Designing a minibinder against a Rho termination factor domain

The target is the N-terminal domain of Rho termination factor from Halorubrum.

Target sequence: MGLIQRLRDRFGKQKRSVQYEVQVMTQKGGWKRHQPFHWDGRYGRPDHDDDYLITTPGRYREIRRVDGRIDEELWRYETPDAEAHYQREREREKVEELSVEKILDELQERDEITELDRSELMHEVRLRILEMQIEQNNS

Starting minibinder: MSEARREMIRLLASFLARAYLLAGGKFTKEDLDEVERIIKEMRREGRVSAEFREALARILERLKRRR

The predicted pose of the binder on its target:
């Protein structure tokens, strides 16, 4: 009875959007929503089970949004191996710069291959990668 | 000629697939410039030669060493 009235007094006449979400830091230093950990907070912060929020190494936080804007950061947590994890992610990104698609895009930009050449190359490359992976699995 | 173009596509696809599977190496701007030069020479000659195959093989060996 009293709890419902207090919630109505706090939120009912303001028609505000209140949301809670957990975020995880990207390797570039920004924050992204850690799906699926977001909740409607109209009647206060929901009680939720935190035991499975931390699924991978990293830096995490929970925020409250009011009308889409961050109003409060409730907690922040860093796993013991977070820095090593982000270093490995950045190194993996450097290795992935050898993407076949990026190479073909660059060659097309330089007018060294046509769009038809690119399409045929990409198709043939995919077939050969599959063949090599099958051969690798069979040995 | 149409056959020469197909052979060029097969050679480049083989090169790129091998480069992809060697993933531990870095593909630099200098490597890309060298591939571009090889493509230009193949197009100018109108055929795929052993020299072009060897040039691409040298790039693959460099990528393998950088892993």
């Amino acid at each position: 009875m009293g709890l419902i009235q207090r919630l109505r007094d706090r939120f009912g006449k303001q028609k505000r959007s209140v949301q809670y979400e957990v975020q995880v830091m990207t390797q570039k230093g920004g924050w992204k929503r850690h799906q699926p950990f977001h909740w409607d907070g109209r009647y206060g912060r929901p009680d939720h089970d935190d035991d499975y929020l931390i699924t991978t190494p990293g830096r995490y936080r929970e925020i409250r949004r009011v009308d889409g804007r961050i109003d409060e950061e409730l907690w922040r947590y860093e796993t013991p191996d977070a820095e090593a994890h982000y270093q490995r992610e950045r190194e993996r990104e450097k290795v992935e710069e050898l993407s076949v698609e990026k190479i073909l895009d660059e060659l097309q930009e330089r007018d060294e291959i046509t769009e038809l050449d690119r399409s045929e190359l990409m198709h043939e490359v995919r077939l050969r990668i599959l063949e090599m992976q099958i051969e690798q699995n069979n040995s | 000629m149409s056959e020469a173009r197909r052979e060029m596509i097969r050679l480049l696809a083989s090169f790129l697939a091998r480069a992809y599977l060697l993933a531990g190496g870095k593909f630099t701007k200098e490597d890309l410039d060298e591939v571009e030069r090889i493509i230009k020479e193949m197009r100018r000659e109108g055929r795929v030669s052993a020299e072009f195959r060897e040039a691409l093989a040298r790039i693959l060996e460099r990528l393998k060493r950088r892993r």

All structures and effects on binding described here are computed predictions, not laboratory measurements.

1. The first trial applies L16E+Y20L+I39V to the starting design, our incumbent. Binder Leu16 nestles among target Val100, Ile103, Leu104 and Val125, Tyr20 meets target Val100 and Ile129, and Ile39 meets target Leu107. What does this do to binding? Prediction: It impairs it greatly, and the incumbent stays. No reliable complex emerges, plausibly because Glu16 puts a charge into a hydrophobic patch, although the substitutions are not tested separately.

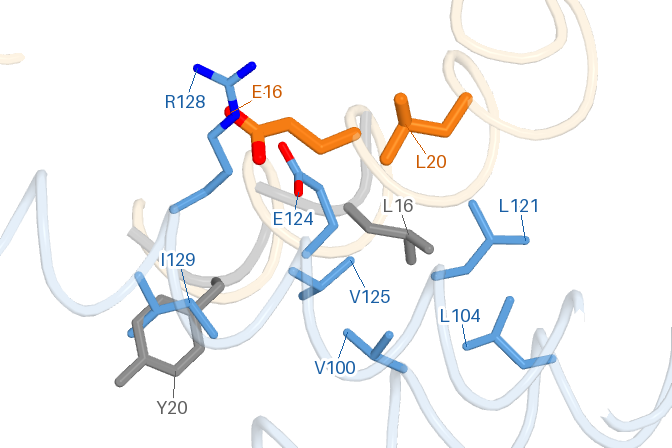
L16E+Y20L near target Val100, Leu104, Val125 and Ile129, with old side chains gray, new ones orange and target residues blue. The close-ups each come from a single predicted structure, whose polar contacts are dashed; the text counts only contacts that most of the models share.

2. Next comes R5E+F27H+D33E+R43V. Binder Arg5 forms salt bridges with target Asp117 and Glu120, and Asp33 with target Arg110. Binder Phe27 rests on target Leu98 and Ile103, while Arg43 hydrogen-bonds to the target backbone at Glu112. Would you agree that this variant should bind better? Prediction: Disagree; it binds far worse and is discarded. Its placement is uncertain, and Glu5 facing acidic target residues may turn attraction into repulsion.

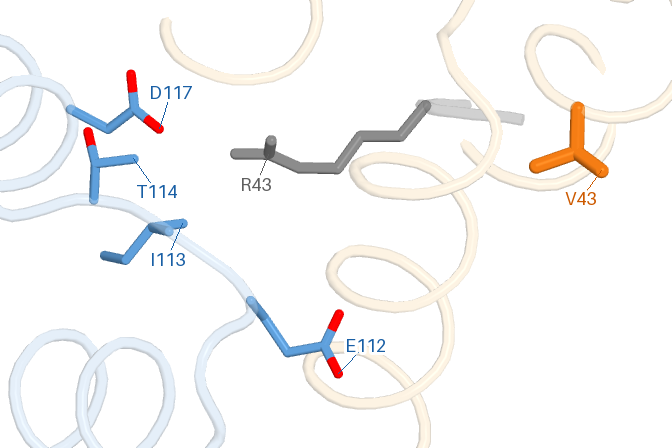
R43V overlaid on the incumbent's pose, with target Glu112, Ile113, Thr114 and Asp117.

3. In R5H+A13F+L21V, the binder changes Arg5, paired with target Asp117 and Glu120; Ala13, against target Glu124 and Val125; and Leu21, against target Met132. How does its expected affinity compare with the incumbent's? Prediction: It falls far short, so nothing is kept. The modelled arrangement is unreliable. A phenyl ring may not fit where alanine lies against the target helix, and mostly neutral histidine is a weak salt-bridge partner.

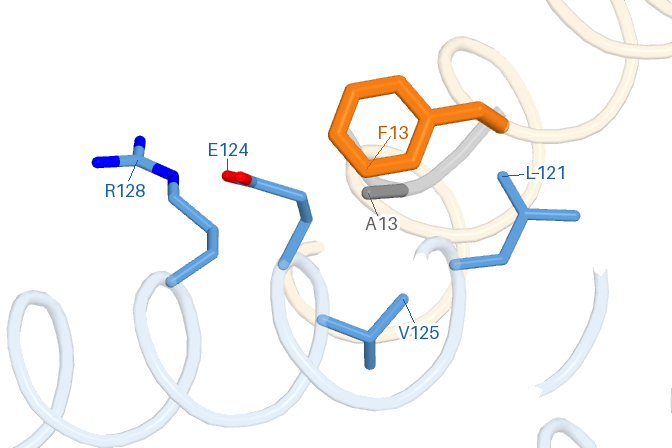
A13F beside target Leu121, Glu124, Val125 and Arg128.

4. Consider A17V+F27V+I39W. Binder Ala17 touches target Arg128 and Met132, Phe27 covers target Leu98 and Ile103, and Ile39 contacts target Leu107. Which way does affinity move? Prediction: Downward, and the incumbent remains. The new contacts cannot be assigned with confidence. Since all three replacements are hydrophobic, the trouble is probably size or shape.

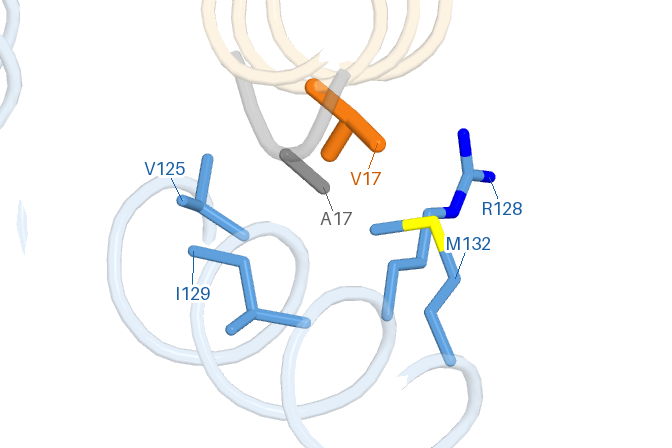
A17V among target Val125, Arg128, Ile129 and Met132.

5. This trial makes I9W+A17E+F27M+V35D. Binder Ile9 lies against target Glu120 and Leu121, Ala17 against target Arg128 and Met132, and Phe27 against target Leu98 and Ile103; Val35 only grazes target Leu107. Is the variant a worse binder? Prediction: Yes, far worse, and it is dropped. It finds no convincing position on the target. Charges in partly buried sites and the bulk of tryptophan are both plausible causes.

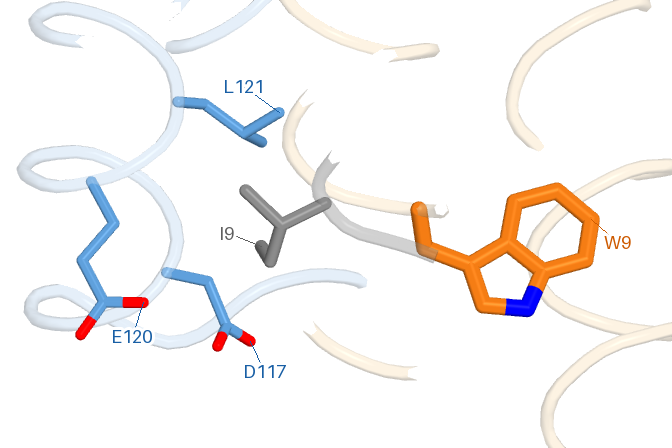
I9W superimposed on the incumbent's pose, with target Asp117, Glu120 and Leu121.

6. Now take I9V+F27L+L32M+I39L. Binder Ile9 contacts target Glu120 and Leu121, and Phe27 contacts target Leu98 and Ile103. Binder Leu32 and Ile39 share target Leu107, with Leu32 also reaching target Glu106 and Arg110. What is the effect on binding? Prediction: It is impaired, so the incumbent holds. No dependable binding mode appears. These are conservative exchanges, which suggests that exact shape matters at one or more of the sites.

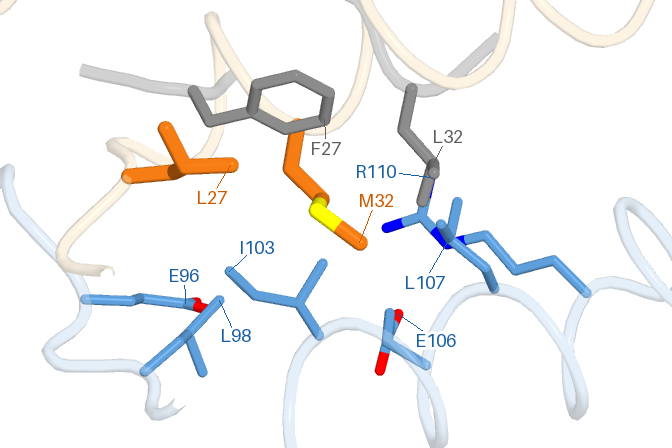
L32M+F27L with target Leu98, Ile103, Glu106, Leu107 and Arg110.

7. With A23R+L32K+I39F, the binder alters Ala23, which has no lasting target contact; Leu32, against target Glu106, Leu107 and Arg110; and Ile39, also against Leu107. Suppose the claim is that it binds better: agree or disagree? Prediction: Disagree; it binds worse and is set aside. Its docking is unresolved, but Lys32 could be unwelcome beside the target's nonpolar Leu107 and positive Arg110.

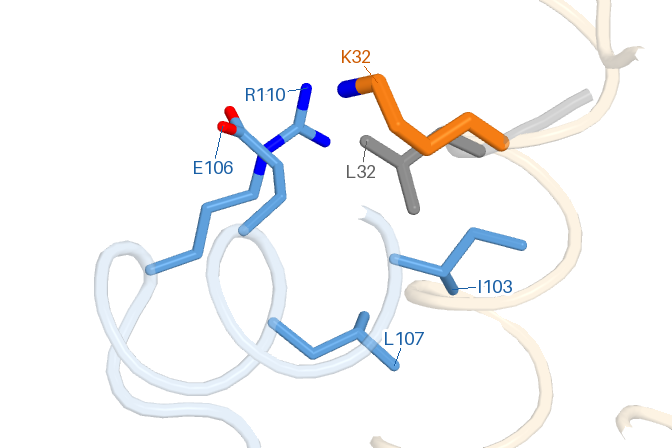
L32K placed on the incumbent's pose, near target Ile103, Glu106, Leu107 and Arg110.

8. The substitutions here are A13R+A23W+E36D+L63F. Binder Ala13 sits against target Glu124 and Val125, while Glu36 pairs with target Arg110 and touches target Glu112. Binder Ala23 and Leu63 make no regular contact. How does this variant compare in affinity? Prediction: It falls far below the incumbent and is rejected. There is no trustworthy interface to inspect, though a long arginine may crowd the space that Ala13 occupies.

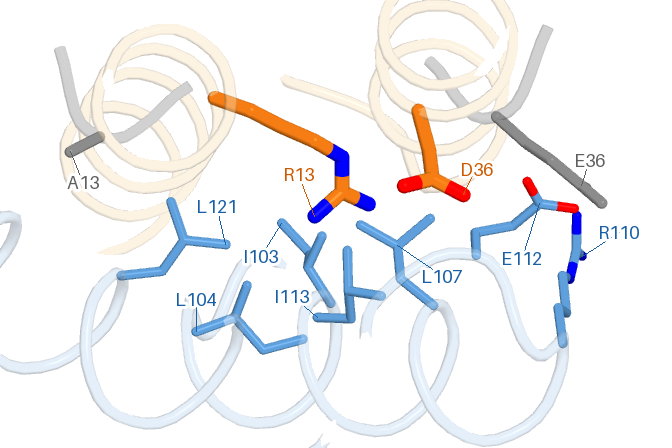
A13R+E36D overlaid on the incumbent's pose, with target residues including Leu107, Arg110, Glu112 and Leu121.

9. Turn to R18A+K29R+E36D. Binder Arg18 brushes target Met132, Lys29 has no consistent partner, and Glu36 forms a salt bridge with target Arg110 beside the like-charged target Glu112. In which direction does affinity go? Prediction: Upward; this becomes the incumbent, and all three substitutions carry forward. Binder Arg29 gains a salt bridge with target Glu106, despite lying near target Arg110. Binder Ala18 and Asp36 keep their predecessors' contacts, and Leu21 now also reaches target Gln133. The new charge pair is a likely contributor, as arginine offers a broad hydrogen-bonding group to a carboxylate, but its effect is not isolated.

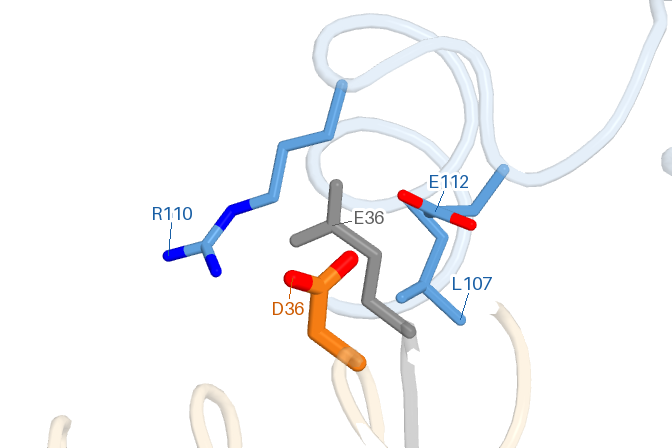
E36D beside target Leu107, Arg110 and Glu112.

10. The new incumbent receives L12N+F27Y+K40D. Binder Leu12 lightly touches target Leu121, Phe27 lies on target Leu98 and Ile103, and Lys40 pairs with target Glu112. Does it now bind worse? Prediction: Yes, much worse, and the substitutions are dropped. The bound geometry is uncertain. Asp40 probably trades attraction to target Glu112 for repulsion, while the other changes bring polar groups to nonpolar contacts.

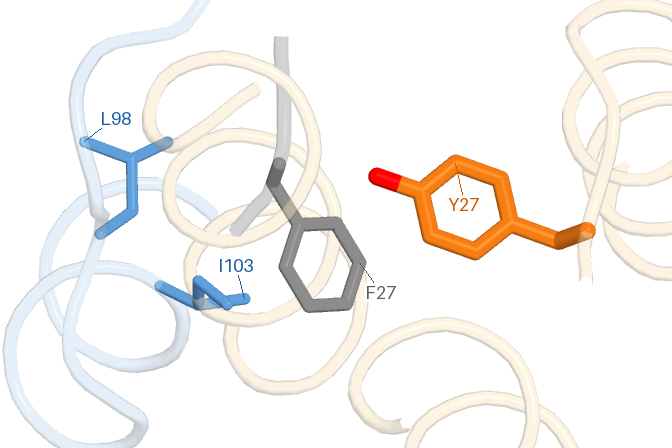
F27Y superimposed on the incumbent's pose, with target Leu98 and Ile103.

11. Next is A13S+L21Y+I39K+K40R. Binder Ala13 meets target Glu124 and Val125, and Leu21 meets target Ile129, Met132 and Gln133. Binder Ile39 touches target Leu107, and Lys40 pairs with target Glu112. What happens to binding? Prediction: It is severely impaired, leaving the incumbent in place. The variant cannot be placed reliably. A charged Lys39 against the target's leucine is one possible cause, and a bulky Tyr21 another.

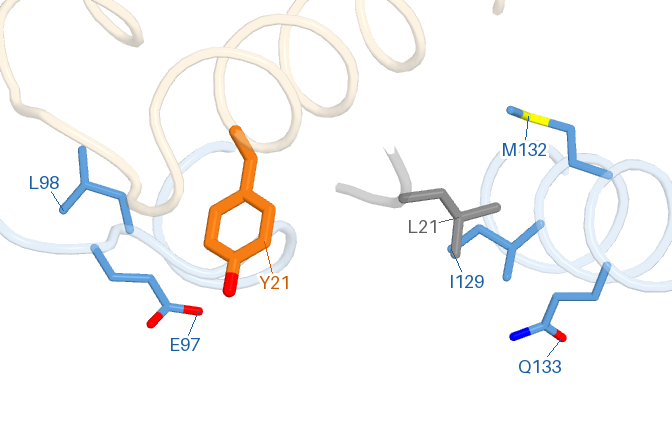
L21Y placed on the incumbent's pose, with target Glu97, Leu98, Ile129, Met132 and Gln133.

12. In I9L+D36E+K64R, the binder changes Ile9, against target Glu120 and Leu121; Asp36, paired with target Arg110 beside Glu112; and Lys64, which has no stable target contact. Would you agree that it should beat the incumbent? Prediction: Disagree; it binds worse and is not kept. Binder Leu9 touches target Asp117 and Leu121, Glu36 retains the salt bridge, and Arg64 remains unengaged. Elsewhere, binder Ala13 loses target Val125 and Leu16 loses target Ile103. Leucine's different branching may shift the binder's first helix and loosen its fit.

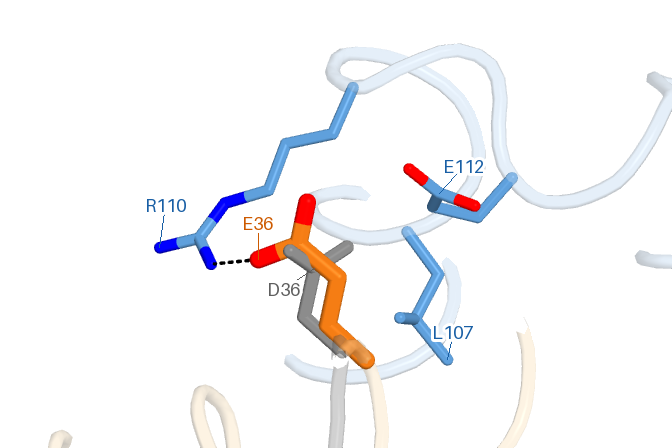
D36E with target Leu107, Arg110 and Glu112.

13. Consider R5L+L21V+D33G+R43K. Binder Arg5, Asp33 and Arg43 form salt bridges with target Asp117, Arg110 and Glu112 respectively, and Arg43 also hydrogen-bonds to the target backbone at Asp111. Binder Leu21 contacts target Ile129, Met132 and Gln133. How does affinity compare with the incumbent's? Prediction: It falls far short, and the variant is discarded. No well-defined complex results. Removing the charges at positions 5 and 33 probably costs their salt bridges, and glycine may also destabilize the second helix.

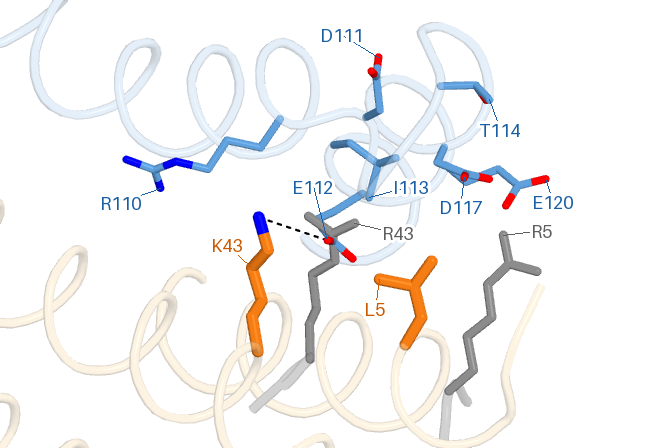
R43K+R5L near target Asp111, Glu112, Asp117 and Glu120.

14. This trial makes A13V+K26Q+F27P. Binder Ala13 adjoins target Glu124 and Val125, Lys26 skims target Glu97, and Phe27 covers target Leu98 and Ile103. Which way does affinity shift? Prediction: Sharply downward, so the incumbent stays. The new contacts are unclear. Valine may crowd the target helix, while proline removes the aromatic ring and could reshape the binder's loop.

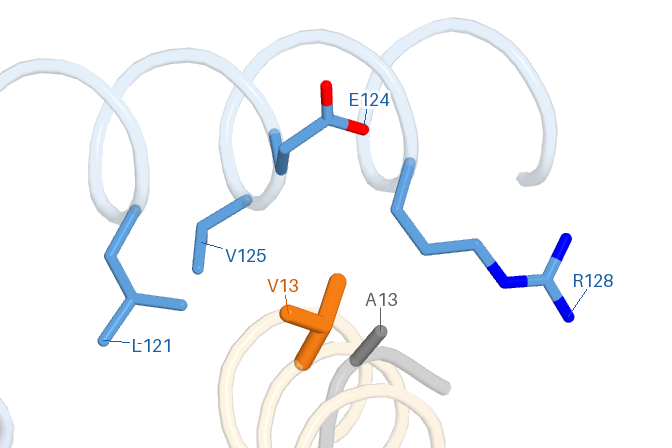
A13V beside target Leu121, Glu124, Val125 and Arg128.

15. Now take R5H+T28L+L32M+R43A. Binder Arg5 pairs with target Asp117, Thr28 touches target Lys94, and Leu32 rests on target Glu106 and Leu107. Binder Arg43 engages target Glu112 and the Asp111 backbone. Is this a worse binder than the incumbent? Prediction: Yes, by a wide margin, and nothing carries forward. Its orientation is doubtful. Losing both arginines plausibly weakens the hold on this acidic stretch of the target.

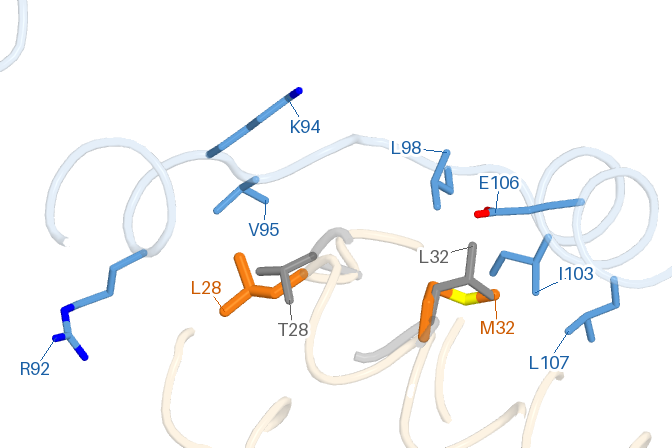
L32M+T28L with target Lys94, Leu98, Ile103, Glu106 and Leu107.

16. With K26F+F27A+R29H, the binder replaces Lys26, in faint contact with target Glu97; Phe27, on target Leu98 and Ile103; and Arg29, paired with target Glu106. What does this do to binding? Prediction: It impairs it heavily, and the incumbent remains. No clear binding mode survives. Alanine probably leaves the hydrophobic patch uncovered, and histidine is unlikely to maintain the salt bridge.

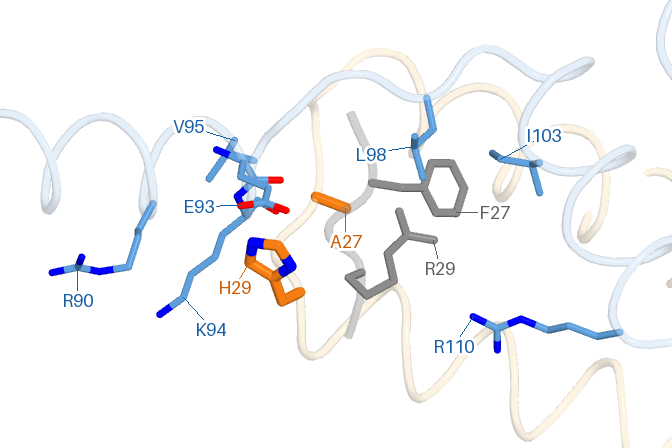
R29H+F27A overlaid on the incumbent's pose, with target Glu93, Lys94, Leu98, Ile103 and Arg110.

17. The substitutions here are A13V+S14A+L21W+F27Y. Binder Ala13 touches target Glu124 and Val125, Ser14 grazes target Arg128, Leu21 meets target Ile129, Met132 and Gln133, and Phe27 meets target Leu98 and Ile103. The claim is that this binds better: agree or disagree? Prediction: Disagree; it binds far worse and is rejected. Without a credible complex, contacts cannot explain the loss, though enlarging three interface side chains may keep the surfaces from closing.

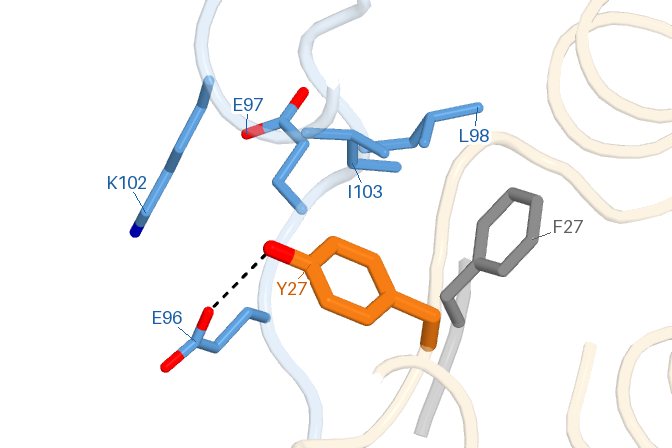
F27Y near target Glu96, Glu97, Leu98, Lys102 and Ile103.

18. Turn to A18E+L21V+V35I+D36E. Binder Ala18 brushes target Met132, Leu21 contacts target Ile129, Met132 and Gln133, Val35 has no persistent partner, and Asp36 pairs with target Arg110. How does its affinity compare with the incumbent's? Prediction: It far outperforms the incumbent, and all four substitutions are kept. Binder Glu18 now lies against target Met132, Val21 retains target Ile129 and Met132, Ile35 just reaches target Ile103 and Leu107, and Glu36 keeps the salt bridge. Binder Phe27 gains a backbone-to-backbone hydrogen bond with target Leu98 and a contact with target Val100, and Arg29 also meets Leu98. In exchange, binder Leu16 loses target Ile103, and Arg43 loses its bond to the target's Asp111 backbone. The combination may let the binder's loop settle closer, but no single substitution can be credited.

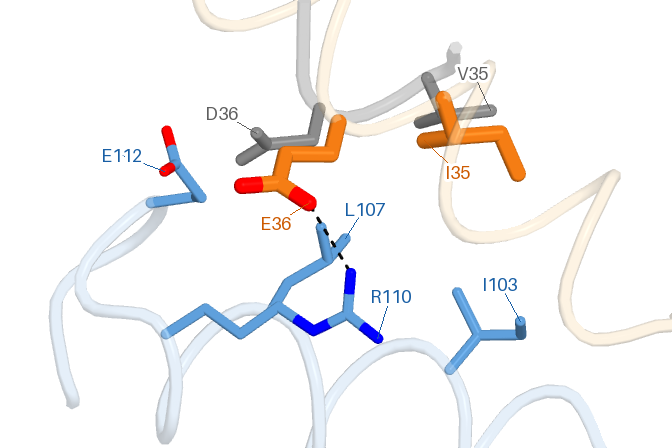
D36E+V35I with target Ile103, Leu107, Arg110 and Glu112.

The best design overall comes from trial 18. It differs from the start by R18E+L21V+K29R+V35I, with position 36 back at glutamate. It is predicted to bind far better than the starting design, through a confidently modelled interface.

Final sequence: MSEARREMIRLLASFLAEAYVLAGGKFTREDLDEIERIIKEMRREGRVSAEFREALARILERLKRRR

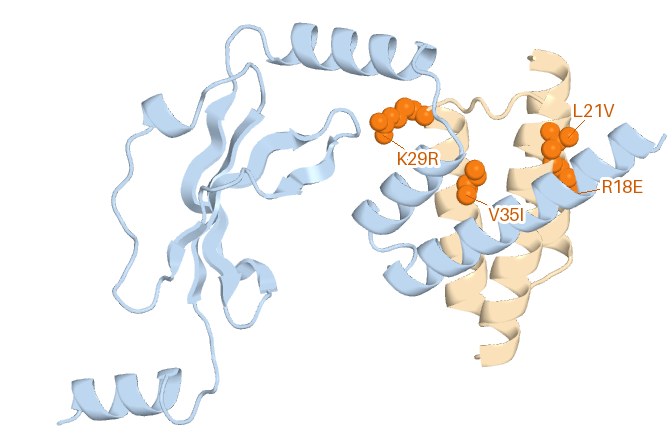
The final complex, with the target pale blue, the binder pale orange and side chains that differ from the start as orange spheres.

What does this target want from a binder? Since every trial combines substitutions, the preferences at each position are inferences. The predictions favor a closely fitted hydrophobic center. On the binder's first helix, Ile9 and Leu12 meet target Leu121, Leu16 meets target Val100, Leu104 and Val125, and Tyr20 and Val21 together cover target Ile129 and Met132. Small alanines suit binder positions 13 and 17. Binder Phe27 covers target Leu98, Val100 and Ile103, while aliphatic Leu32 and Ile39 flank target Leu107. Every variant that replaces Ala13, Phe27 or Ile39 is predicted to bind worse.

Around that center, the predictions favor complementary charges: binder Arg5 for target Asp117 and Glu120, Arg29 for target Glu96 and Glu106, acids at 33 and 36 for target Arg110, and Lys40 and Arg43 for target Glu112. Binder positions 18, 21, 29 and 35 offer room for adjustment, although Val21, like either acid at 36, appears in both gains and losses. The predictions argue against putting charges into the hydrophobic center, enlarging the two alanines, replacing the loop's phenylalanine, or removing the surrounding salt bridges.